User: A cysteine sits in the middle of this site on HrcA, the bacterial heat-inducible transcription repressor, with nonpolar and acidic neighbours along its helix. I have a 72-residue minibinder whose two helices cover it. What makes such a design better?
The target sequence: MSEERKKRVLQAIVKHFVETAEPVGSNTILVSYQFHVSPATIRNDMMSLEKEGFISQPHTSAGRVPTDKGYRAFVDEIADFEKARKEAQKALVQIRKEHKTQKIRERLHEAVSLMARATNLVSFATTPDNDRTFFLGMSNVLRQPEFAQDSVRACEVIEVLEKHDNFVNTLNDLEITDKIKAFIGEENILPQTQSCSIIVTKYQKDGFEGYFGVLGPKRMRYAFNIVMVEEIKKLLNES
The starting binder: DEDDRLEPRFIRILRRLRRRLDRAIDDFAASGSESDLEIVVDLAEVFPLLLKIYQKFRARFRRRRRRRRRRR

Predicted starting complex, target first:
Amino acid sequence: MSEERKKRVLQAIVKHFVETAEPVGSNTILVSYQFHVSPATIRNDMMSLEKEGFISQPHTSAGRVPTDKGYRAFVDEIADFEKARKEAQKALVQIRKEHKTQKIRERLHEAVSLMARATNLVSFATTPDNDRTFFLGMSNVLRQPEFAQDSVRACEVIEVLEKHDNFVNTLNDLEITDKIKAFIGEENILPQTQSCSIIVTKYQKDGFEGYFGVLGPKRMRYAFNIVMVEEIKKLLNES
Amino acid sequence: DEDDRLEPRFIRILRRLRRRLDRAIDDFAASGSESDLEIVVDLAEVFPLLLKIYQKFRARFRRRRRRRRRRR
Repeated sequence: MSEERKKRVLQAIVKHFVETAEPVGSNTILVSYQFHVSPATIRNDMMSLEKEGFISQPHTSAGRVPTDKGYRAFVDEIADFEKARKEAQKALVQIRKEHKTQKIRERLHEAVSLMARATNLVSFATTPDNDRTFFLGMSNVLRQPEFAQDSVRACEVIEVLEKHDNFVNTLNDLEITDKIKAFIGEENILPQTQSCSIIVTKYQKDGFEGYFGVLGPKRMRYAFNIVMVEEIKKLLNES
Repeated sequence: DEDDRLEPRFIRILRRLRRRLDRAIDDFAASGSESDLEIVVDLAEVFPLLLKIYQKFRARFRRRRRRRRRRR
């Protein structure tokens, strides 16, 4: 009997049982793992592996499962760590991308939260690749007399904030750069935003980009709010 | 009349906000983070404010209808 073939048989039994949780028979090993020997040869290899303590029957007439000794031998002598490392590295690329995306979202939330508190307006940021728009402080705007006393305007501003695609498309159609810019009333393209002003900039970090800013009534502290957006954007860019 | 169309528009807005709140709750349930909870709280505060604004509209609308009926 070939020691190399016995190792391949043990490998097949481990792989099959890990994948299925089903005890393995010699015919399944022969067919599913493309051995080019007789069924009797596979049965003899399995008998040898069992005598050596690498596999066992869970009950009479059952197939075989690996023992702890079988798993130890697989780990120490049979497992293809080079192939496993390549597969893991591919998976880790995806995990690192997701981790970077999560870190940016957390920093955007911190910036948006600070800005909403400091300005008493709606603050917003688009997530990486403009996938979602994150808003805080919708209640700040609804308390303003312009909206609290005008149900049509209140509905308009909420509709803008609820329709991600429309809001992002509006920002894309404006000439927004990495500089802070204000769009006052009728300067806004969407009719629903023409009762508002938007102070906005582009952010870029770690290969991601999006929009960051505030929205509120035309009656706002423009100089303070522009400076606040600028300063909080600097905090977003810090480590 | 724009006023006559406000109630269906208002209901659509409430339904969209409910869906956004549901997503925010799911995000918080998955993360447990303070930042996701803050989003949930902010969205939850919008509902009573929006309802109050709408109730004021309905009260004004009923007063205008009463005035029109008295003038007949």

Expert: That cysteine is the target's C155. The binder's helix 1 lies over it, with L6, R9 and I13 in contact, while helix 2 runs from the target's H109 past M138 and L142 to A154. Treat the structures and the binding effects alike as predictions from computer models; nothing here is measured. Each round is compared with the template, the best design so far.

User: Start with helix 1. What does I13L do?

Expert: I13 packs against the target's C155, I158 and E159. The substitution is predicted to be harmless, with binding about the same, so the template stays as it is. L13 keeps all three contacts, probably because leucine and isoleucine are equally nonpolar and alike in size.

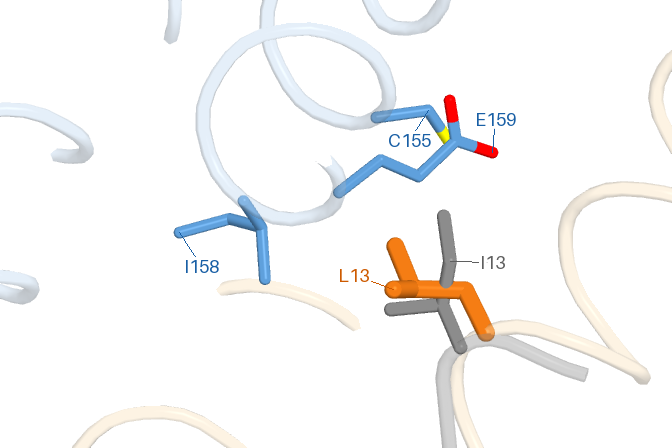
Close-up of I13L, old side chain gray and new one orange, beside the target's C155, I158 and E159 in blue. The close-ups each come from a single predicted structure, whose polar contacts are dashed; some don't hold up in repeat predictions, and the text doesn't count them.

User: Next, three substitutions on helix 2: L49K + I53F + R60M.

Expert: L49 packs on the target's S139, L142 and R143, I53 on L142, A148, S151 and A154, and R60 hydrogen-bonds to the backbone of Q149. Together the changes are predicted to be harmful, and the template is kept. The model can't place the new side chains reliably. K49 would bring positive charge near R143, a possible cause, but the three effects can't be separated.

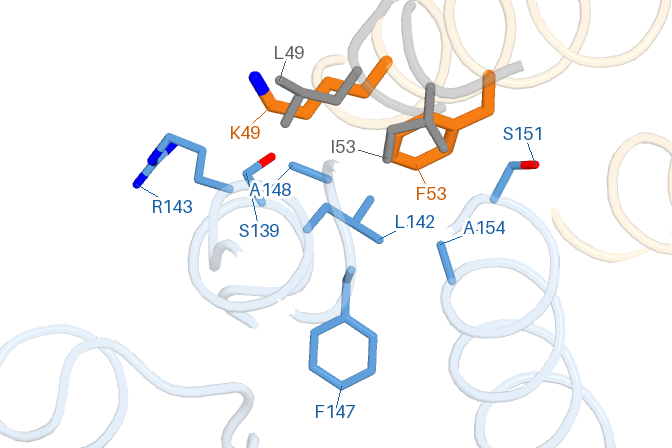
Close-up of L49K and I53F near the target's S139, L142, R143, A148, S151 and A154.

User: What about one change on each helix, R20K + D42H?

Expert: R20, on helix 1, hydrogen-bonds to the backbone of the target's L161 and forms a salt bridge with E162. D42, on helix 2, packs on L136 and hydrogen-bonds to the backbone of G137. The pair is predicted to bind more weakly, so neither is adopted. No dependable new contacts can be read. Lysine keeps arginine's positive charge, whereas histidine gives up aspartate's negative one, so D42H may matter more, though nothing here isolates it.

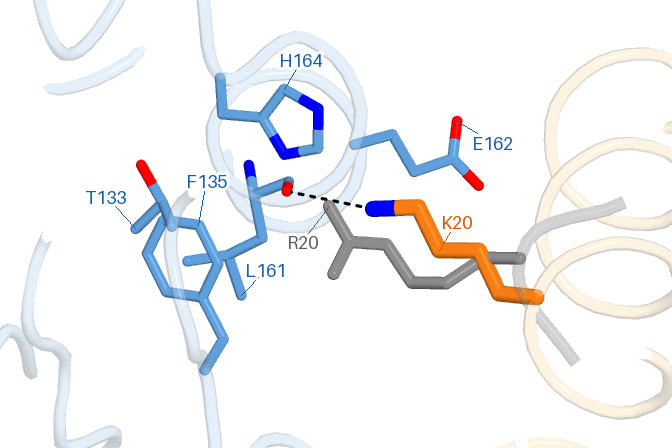
Close-up of R20K near the target's L161 and E162.

User: And F47Y, on helix 2?

Expert: F47 has no steady contact with the target. Even so, the predicted effect is positive, and Y47 joins the template. The tyrosine doesn't touch the target either. Elsewhere, L6 gains V152 and F10 gains S151 and C155, while L17 loses I158, R20 its hydrogen bond to L161, and D27 its salt bridge with R132. These mixed shifts don't clearly explain the gain.

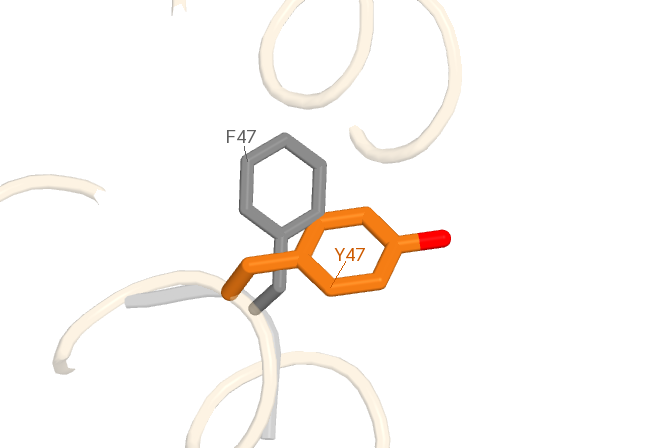
Close-up of F47Y, with no target residue near enough to be drawn.

User: Now S35R + E45D on helix 2.

Expert: S35 sits against the target's H109, with a hydrogen bond from its own backbone, and E45 hydrogen-bonds to S139. This pair is predicted to be helpful, and both substitutions are carried forward. R35 still packs on H109; D45 packs on S139 and forms a salt bridge with R143. That pairing of opposite charges is a plausible source of the gain, but S35R can't be ruled out.

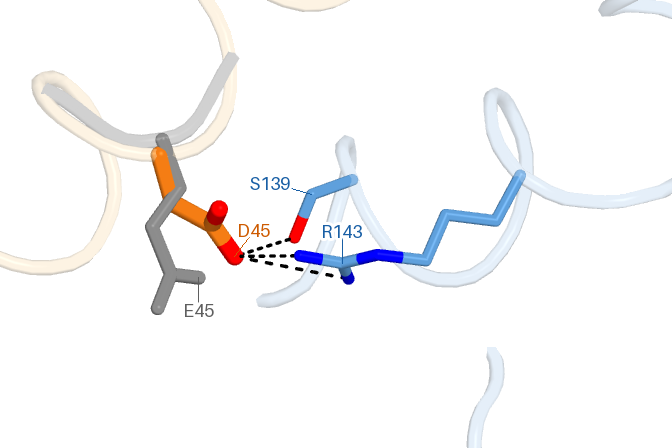
Close-up of E45D beside the target's S139 and R143.

User: Far along helix 2 is a run of arginines. Does R67A change anything?

Expert: R67 makes no steady contact with the target. Yet the substitution is predicted to bind much more weakly, and the template keeps its arginine. The model gives no trustworthy placement for A67, so the contacts leave the size of the loss unexplained.

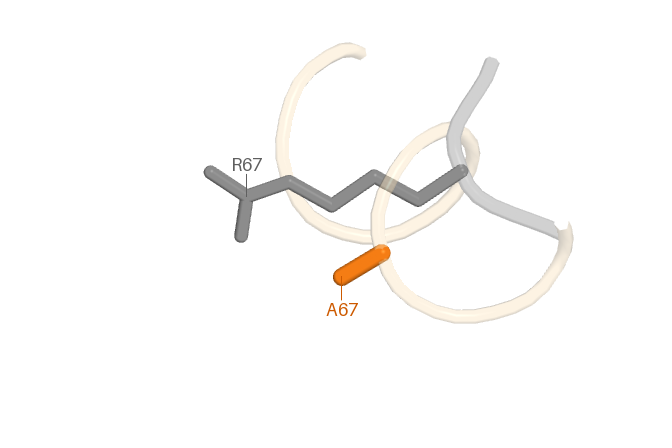
Close-up of R67A, the variant laid onto the earlier design's pose, with no target residue near enough to be drawn.

User: Back to the H109 end: R35L + E38D + I39M?

Expert: All three residues meet the target's H109. R35 and I39 pack on it, while E38 hydrogen-bonds to it and to S113 and forms a salt bridge with R117. The predicted effect is strongly negative, and the template is unchanged. The new contacts can't be resolved. Aspartate is shorter than glutamate and may reach its partners less well, but the blame can't be assigned among the three.

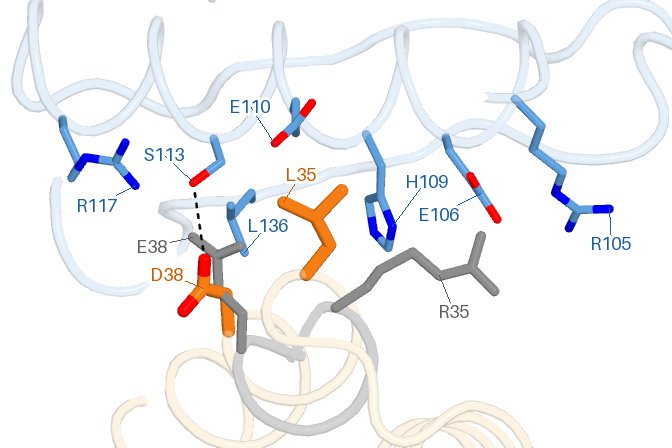
Close-up of R35L and E38D near the target's H109, S113 and R117.

User: Let's try I13L again, now as I13L + L49V + L50F.

Expert: I13 touches the target's C155, I158 and E159; L49 touches S139, L142 and R143; L50 touches L142 and I158. The trio is predicted to bind more tightly, and it enters the template whole. L13 keeps its contacts, V49 gives up S139, and F50 now packs on A154, C155 and I158. The larger aromatic ring may cover more of this nonpolar patch, though the gain belongs to the group. R16 also reaches E162, while R9 loses E159.

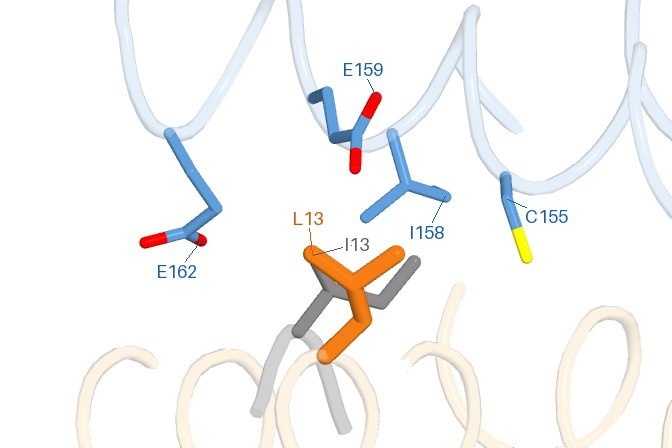
Close-up of I13L beside the target's C155, I158, E159 and E162.

User: Does R67A behave differently in this new template?

Expert: R67 is still clear of the target. Again the substitution is predicted to be very harmful, and it is left out. A67 touches nothing on the target, but contacts vanish elsewhere: R20 with L161, V46 with S139 and F57 with S151. Losing a positive charge may disturb the binder itself, but the contacts can't show that.

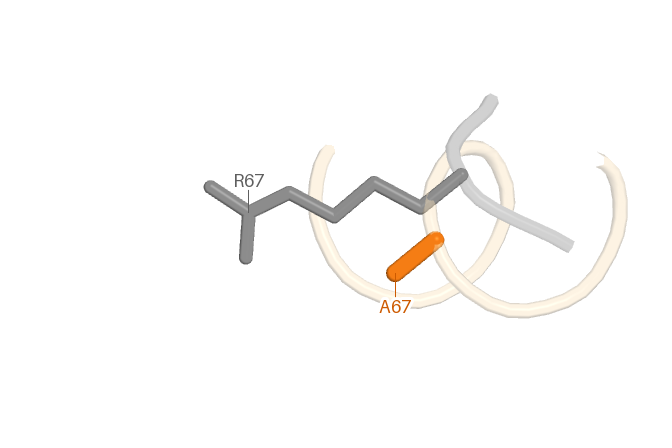
Close-up of R67A in the newer template, with no target residue near enough to be drawn.

User: Then R20I + I53D, one on each helix?

Expert: R20 packs on the target's L161, and I53 on L142, A148 and A154. Binding is predicted to be far weaker, so the template stands. Neither new side chain has a reliable placement. A charged aspartate suits that nonpolar pocket poorly, a likely contributor, although R20I changes too.

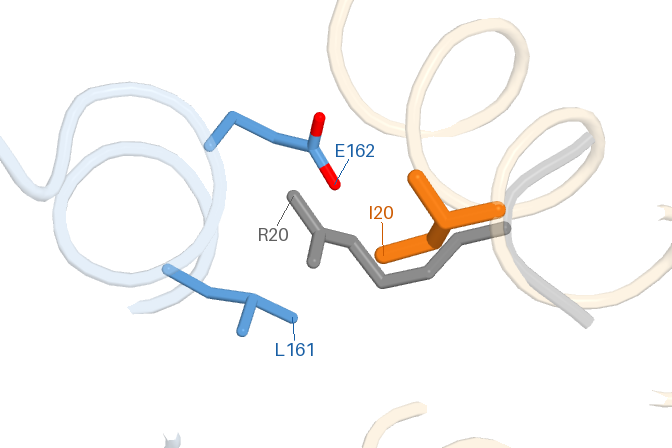
Close-up of R20I, laid onto the earlier design's pose, near the target's L161 and E162.

User: Two swaps between nonpolar residues on helix 1: L6I + F10L?

Expert: L6 packs on the target's S151, V152 and C155, and F10 on S151 and C155. The pair is predicted to be harmful and isn't adopted. I6 keeps only V152, while L10 holds both of its contacts. E38 also loses its salt bridge with R117. The poorer coverage by I6 may contribute, as may the loss of the aromatic ring at 10.

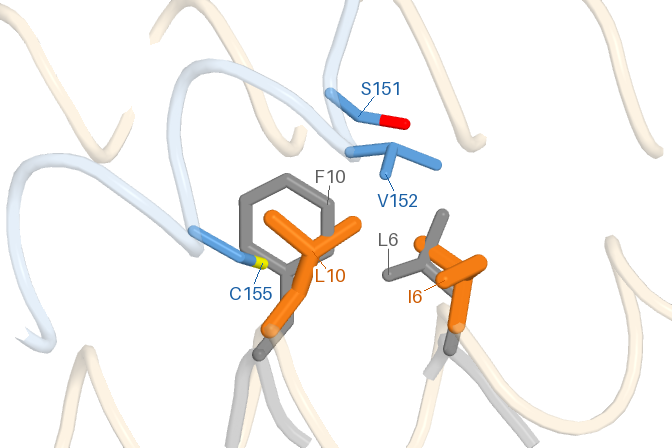
Close-up of L6I and F10L near the target's S151, V152 and C155.

User: How about L6Y + R35Q + D42E?

Expert: L6 covers the target's S151, V152 and C155. R35 packs on H109 but lies near the like-charged R132, and D42 packs on L136 and hydrogen-bonds to the backbone of G137. The predicted effect is negative, and large; the template remains. Y6 retains only V152, Q35 keeps H109, and E42 even adds a hydrogen bond to the backbone of M138. E38, though, loses S113 and R117. Tyrosine's bulk and polarity may fit poorly at 6, but the round doesn't isolate it.

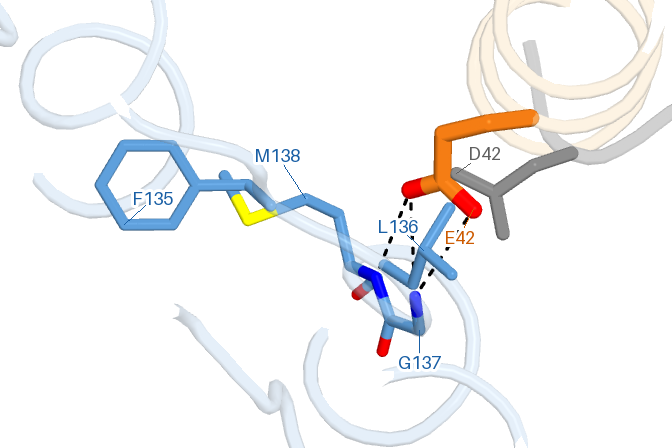
Close-up of D42E beside the target's L136, G137 and M138.

User: And L6M + D45L?

Expert: L6 has the same three contacts, and D45 hydrogen-bonds to the target's S139 and pairs with R143. Together the substitutions are predicted to bind more weakly, so both are dropped. M6 keeps all three contacts, whereas L45 only grazes S139. Uncharged leucine can't form the salt bridge with R143, which makes D45L the likelier culprit, not a proven one.

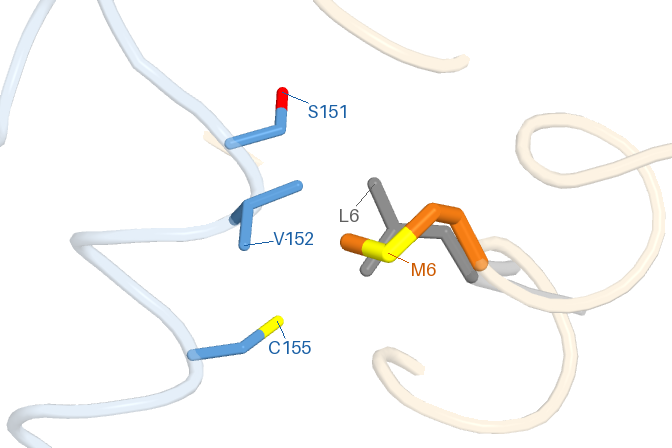
Close-up of L6M near the target's S151, V152 and C155.

User: Now P8A + R35D.

Expert: P8, on helix 1, has no steady contact with the target; R35 packs on H109, close to R132. This round is predicted to be helpful, and the template takes both. A8 still touches nothing, and D35 stays on H109. Replacing a positive charge near R132 with a negative one may ease repulsion, but P8A could also contribute.

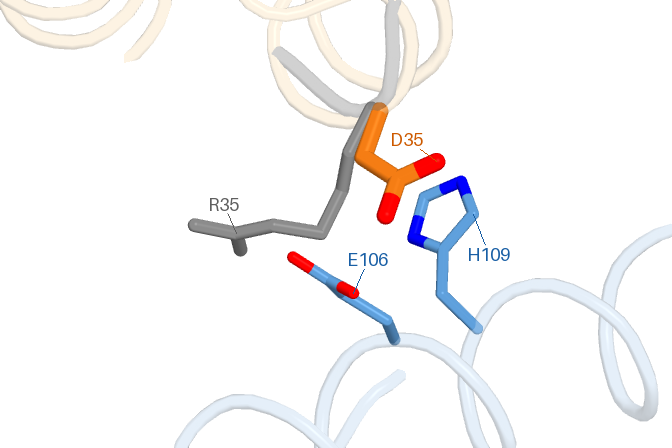
Close-up of R35D beside the target's E106 and H109.

User: What if R20M + D35R + V46G are combined?

Expert: R20 packs on the target's L161 and hydrogen-bonds to its backbone, D35 packs on H109, and V46 packs on M138 and S139. The combination is predicted to be very harmful, leaving the template as it was. M20 now packs on E162, R35 stays on H109, and G46 makes only faint contact. D45 also loses S139 and R143. Glycine has no side chain to fill the space, one probable reason.

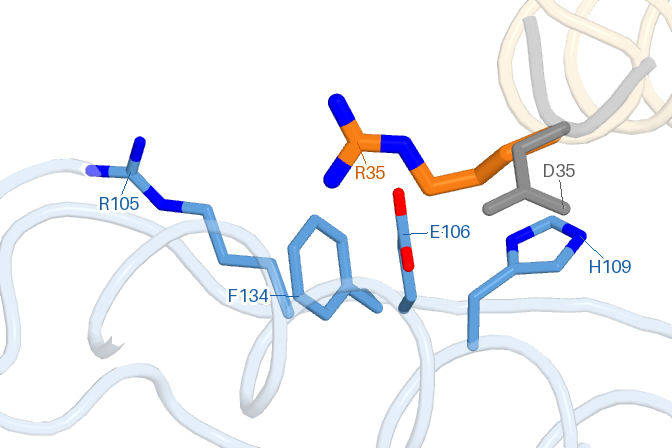
Close-up of D35R near the target's H109 and E106.

User: Would R20M + D35R do the same without V46G?

Expert: The old contacts are those just described for R20 and D35. The pair is still predicted to be harmful, but less so, and it is rejected. Since only V46G separates the two rounds, that substitution appears to add harm of its own. M20 keeps L161 without the hydrogen bond, which methionine's side chain is poorly suited to replace. R35 gains a salt bridge with E106, and R12 one with E162, yet neither rescues the design.

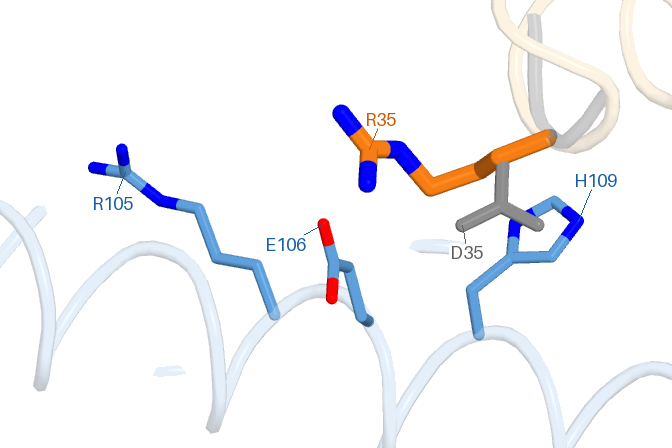
Close-up of D35R beside the target's E106 and H109.

User: And F10I + V49W?

Expert: F10 packs on the target's S151 and C155, V49 on L142 and R143. Much weaker binding is predicted, so the template keeps F10 and V49. The new side chains aren't placed with confidence. Tryptophan is much bulkier than valine and may not fit, but F10I could share the blame.

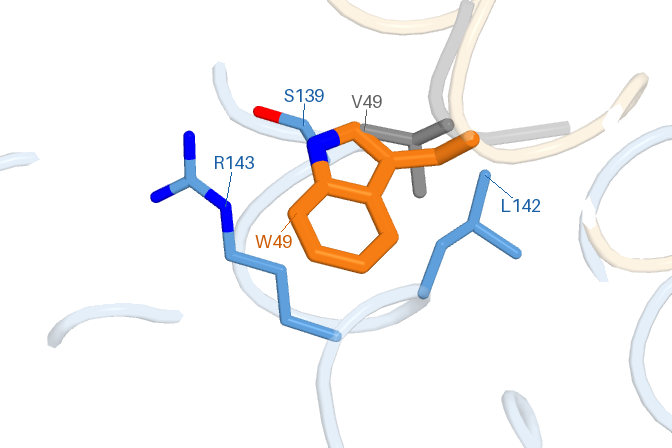
Close-up of V49W near the target's S139, L142 and R143.

User: So which design comes out on top?

Expert: The one formed when P8A + R35D joined the template. It is predicted to bind far more tightly than the start, and differs from it by P8A, I13L, S35D, E45D, F47Y, L49V and L50F.
The final binder: DEDDRLEARFIRLLRRLRRRLDRAIDDFAASGSEDDLEIVVDLADVYPVFLKIYQKFRARFRRRRRRRRRRR

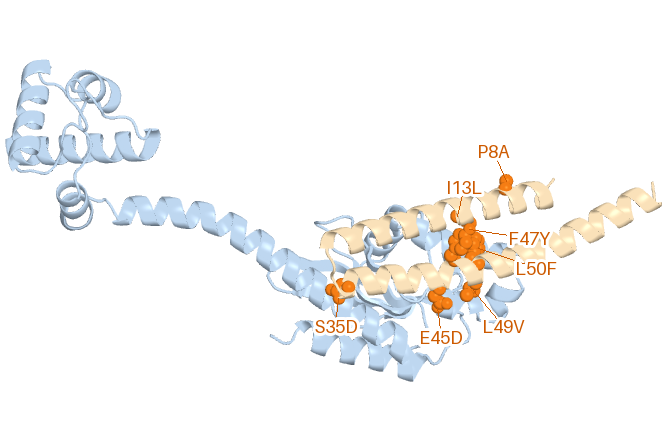
The whole final complex, target pale blue and binder pale orange, with the side chains that differ from the start as orange spheres.

User: What does this target want from a binder, then?

Expert: The predictions favor a nonpolar core: L6, F10, L13, L17, F50 and I53 against the target's L142, A148, S151, V152, A154, C155 and I158. Leucine or isoleucine serves at 13. Every round that changed 6, 10 or 53 lost, always in company, so keep those residues and be wary of charge at 53.

Around that core, charges should oppose their neighbours. R9 and R16 face the target's E159 and E162, E38 faces R117, and D45 faces R143. R20 and D42 also hydrogen-bond to the target's backbone, and no round replacing either one succeeded. At 35, aspartate looks better than arginine, though only combined rounds support that.

Size matters beside M138 and L142: V46 should not shrink to glycine, and a compact V49 looks safer than lysine or tryptophan. Finally, keep R67. Its loss alone is predicted to be very harmful in two templates, although it never touches the target.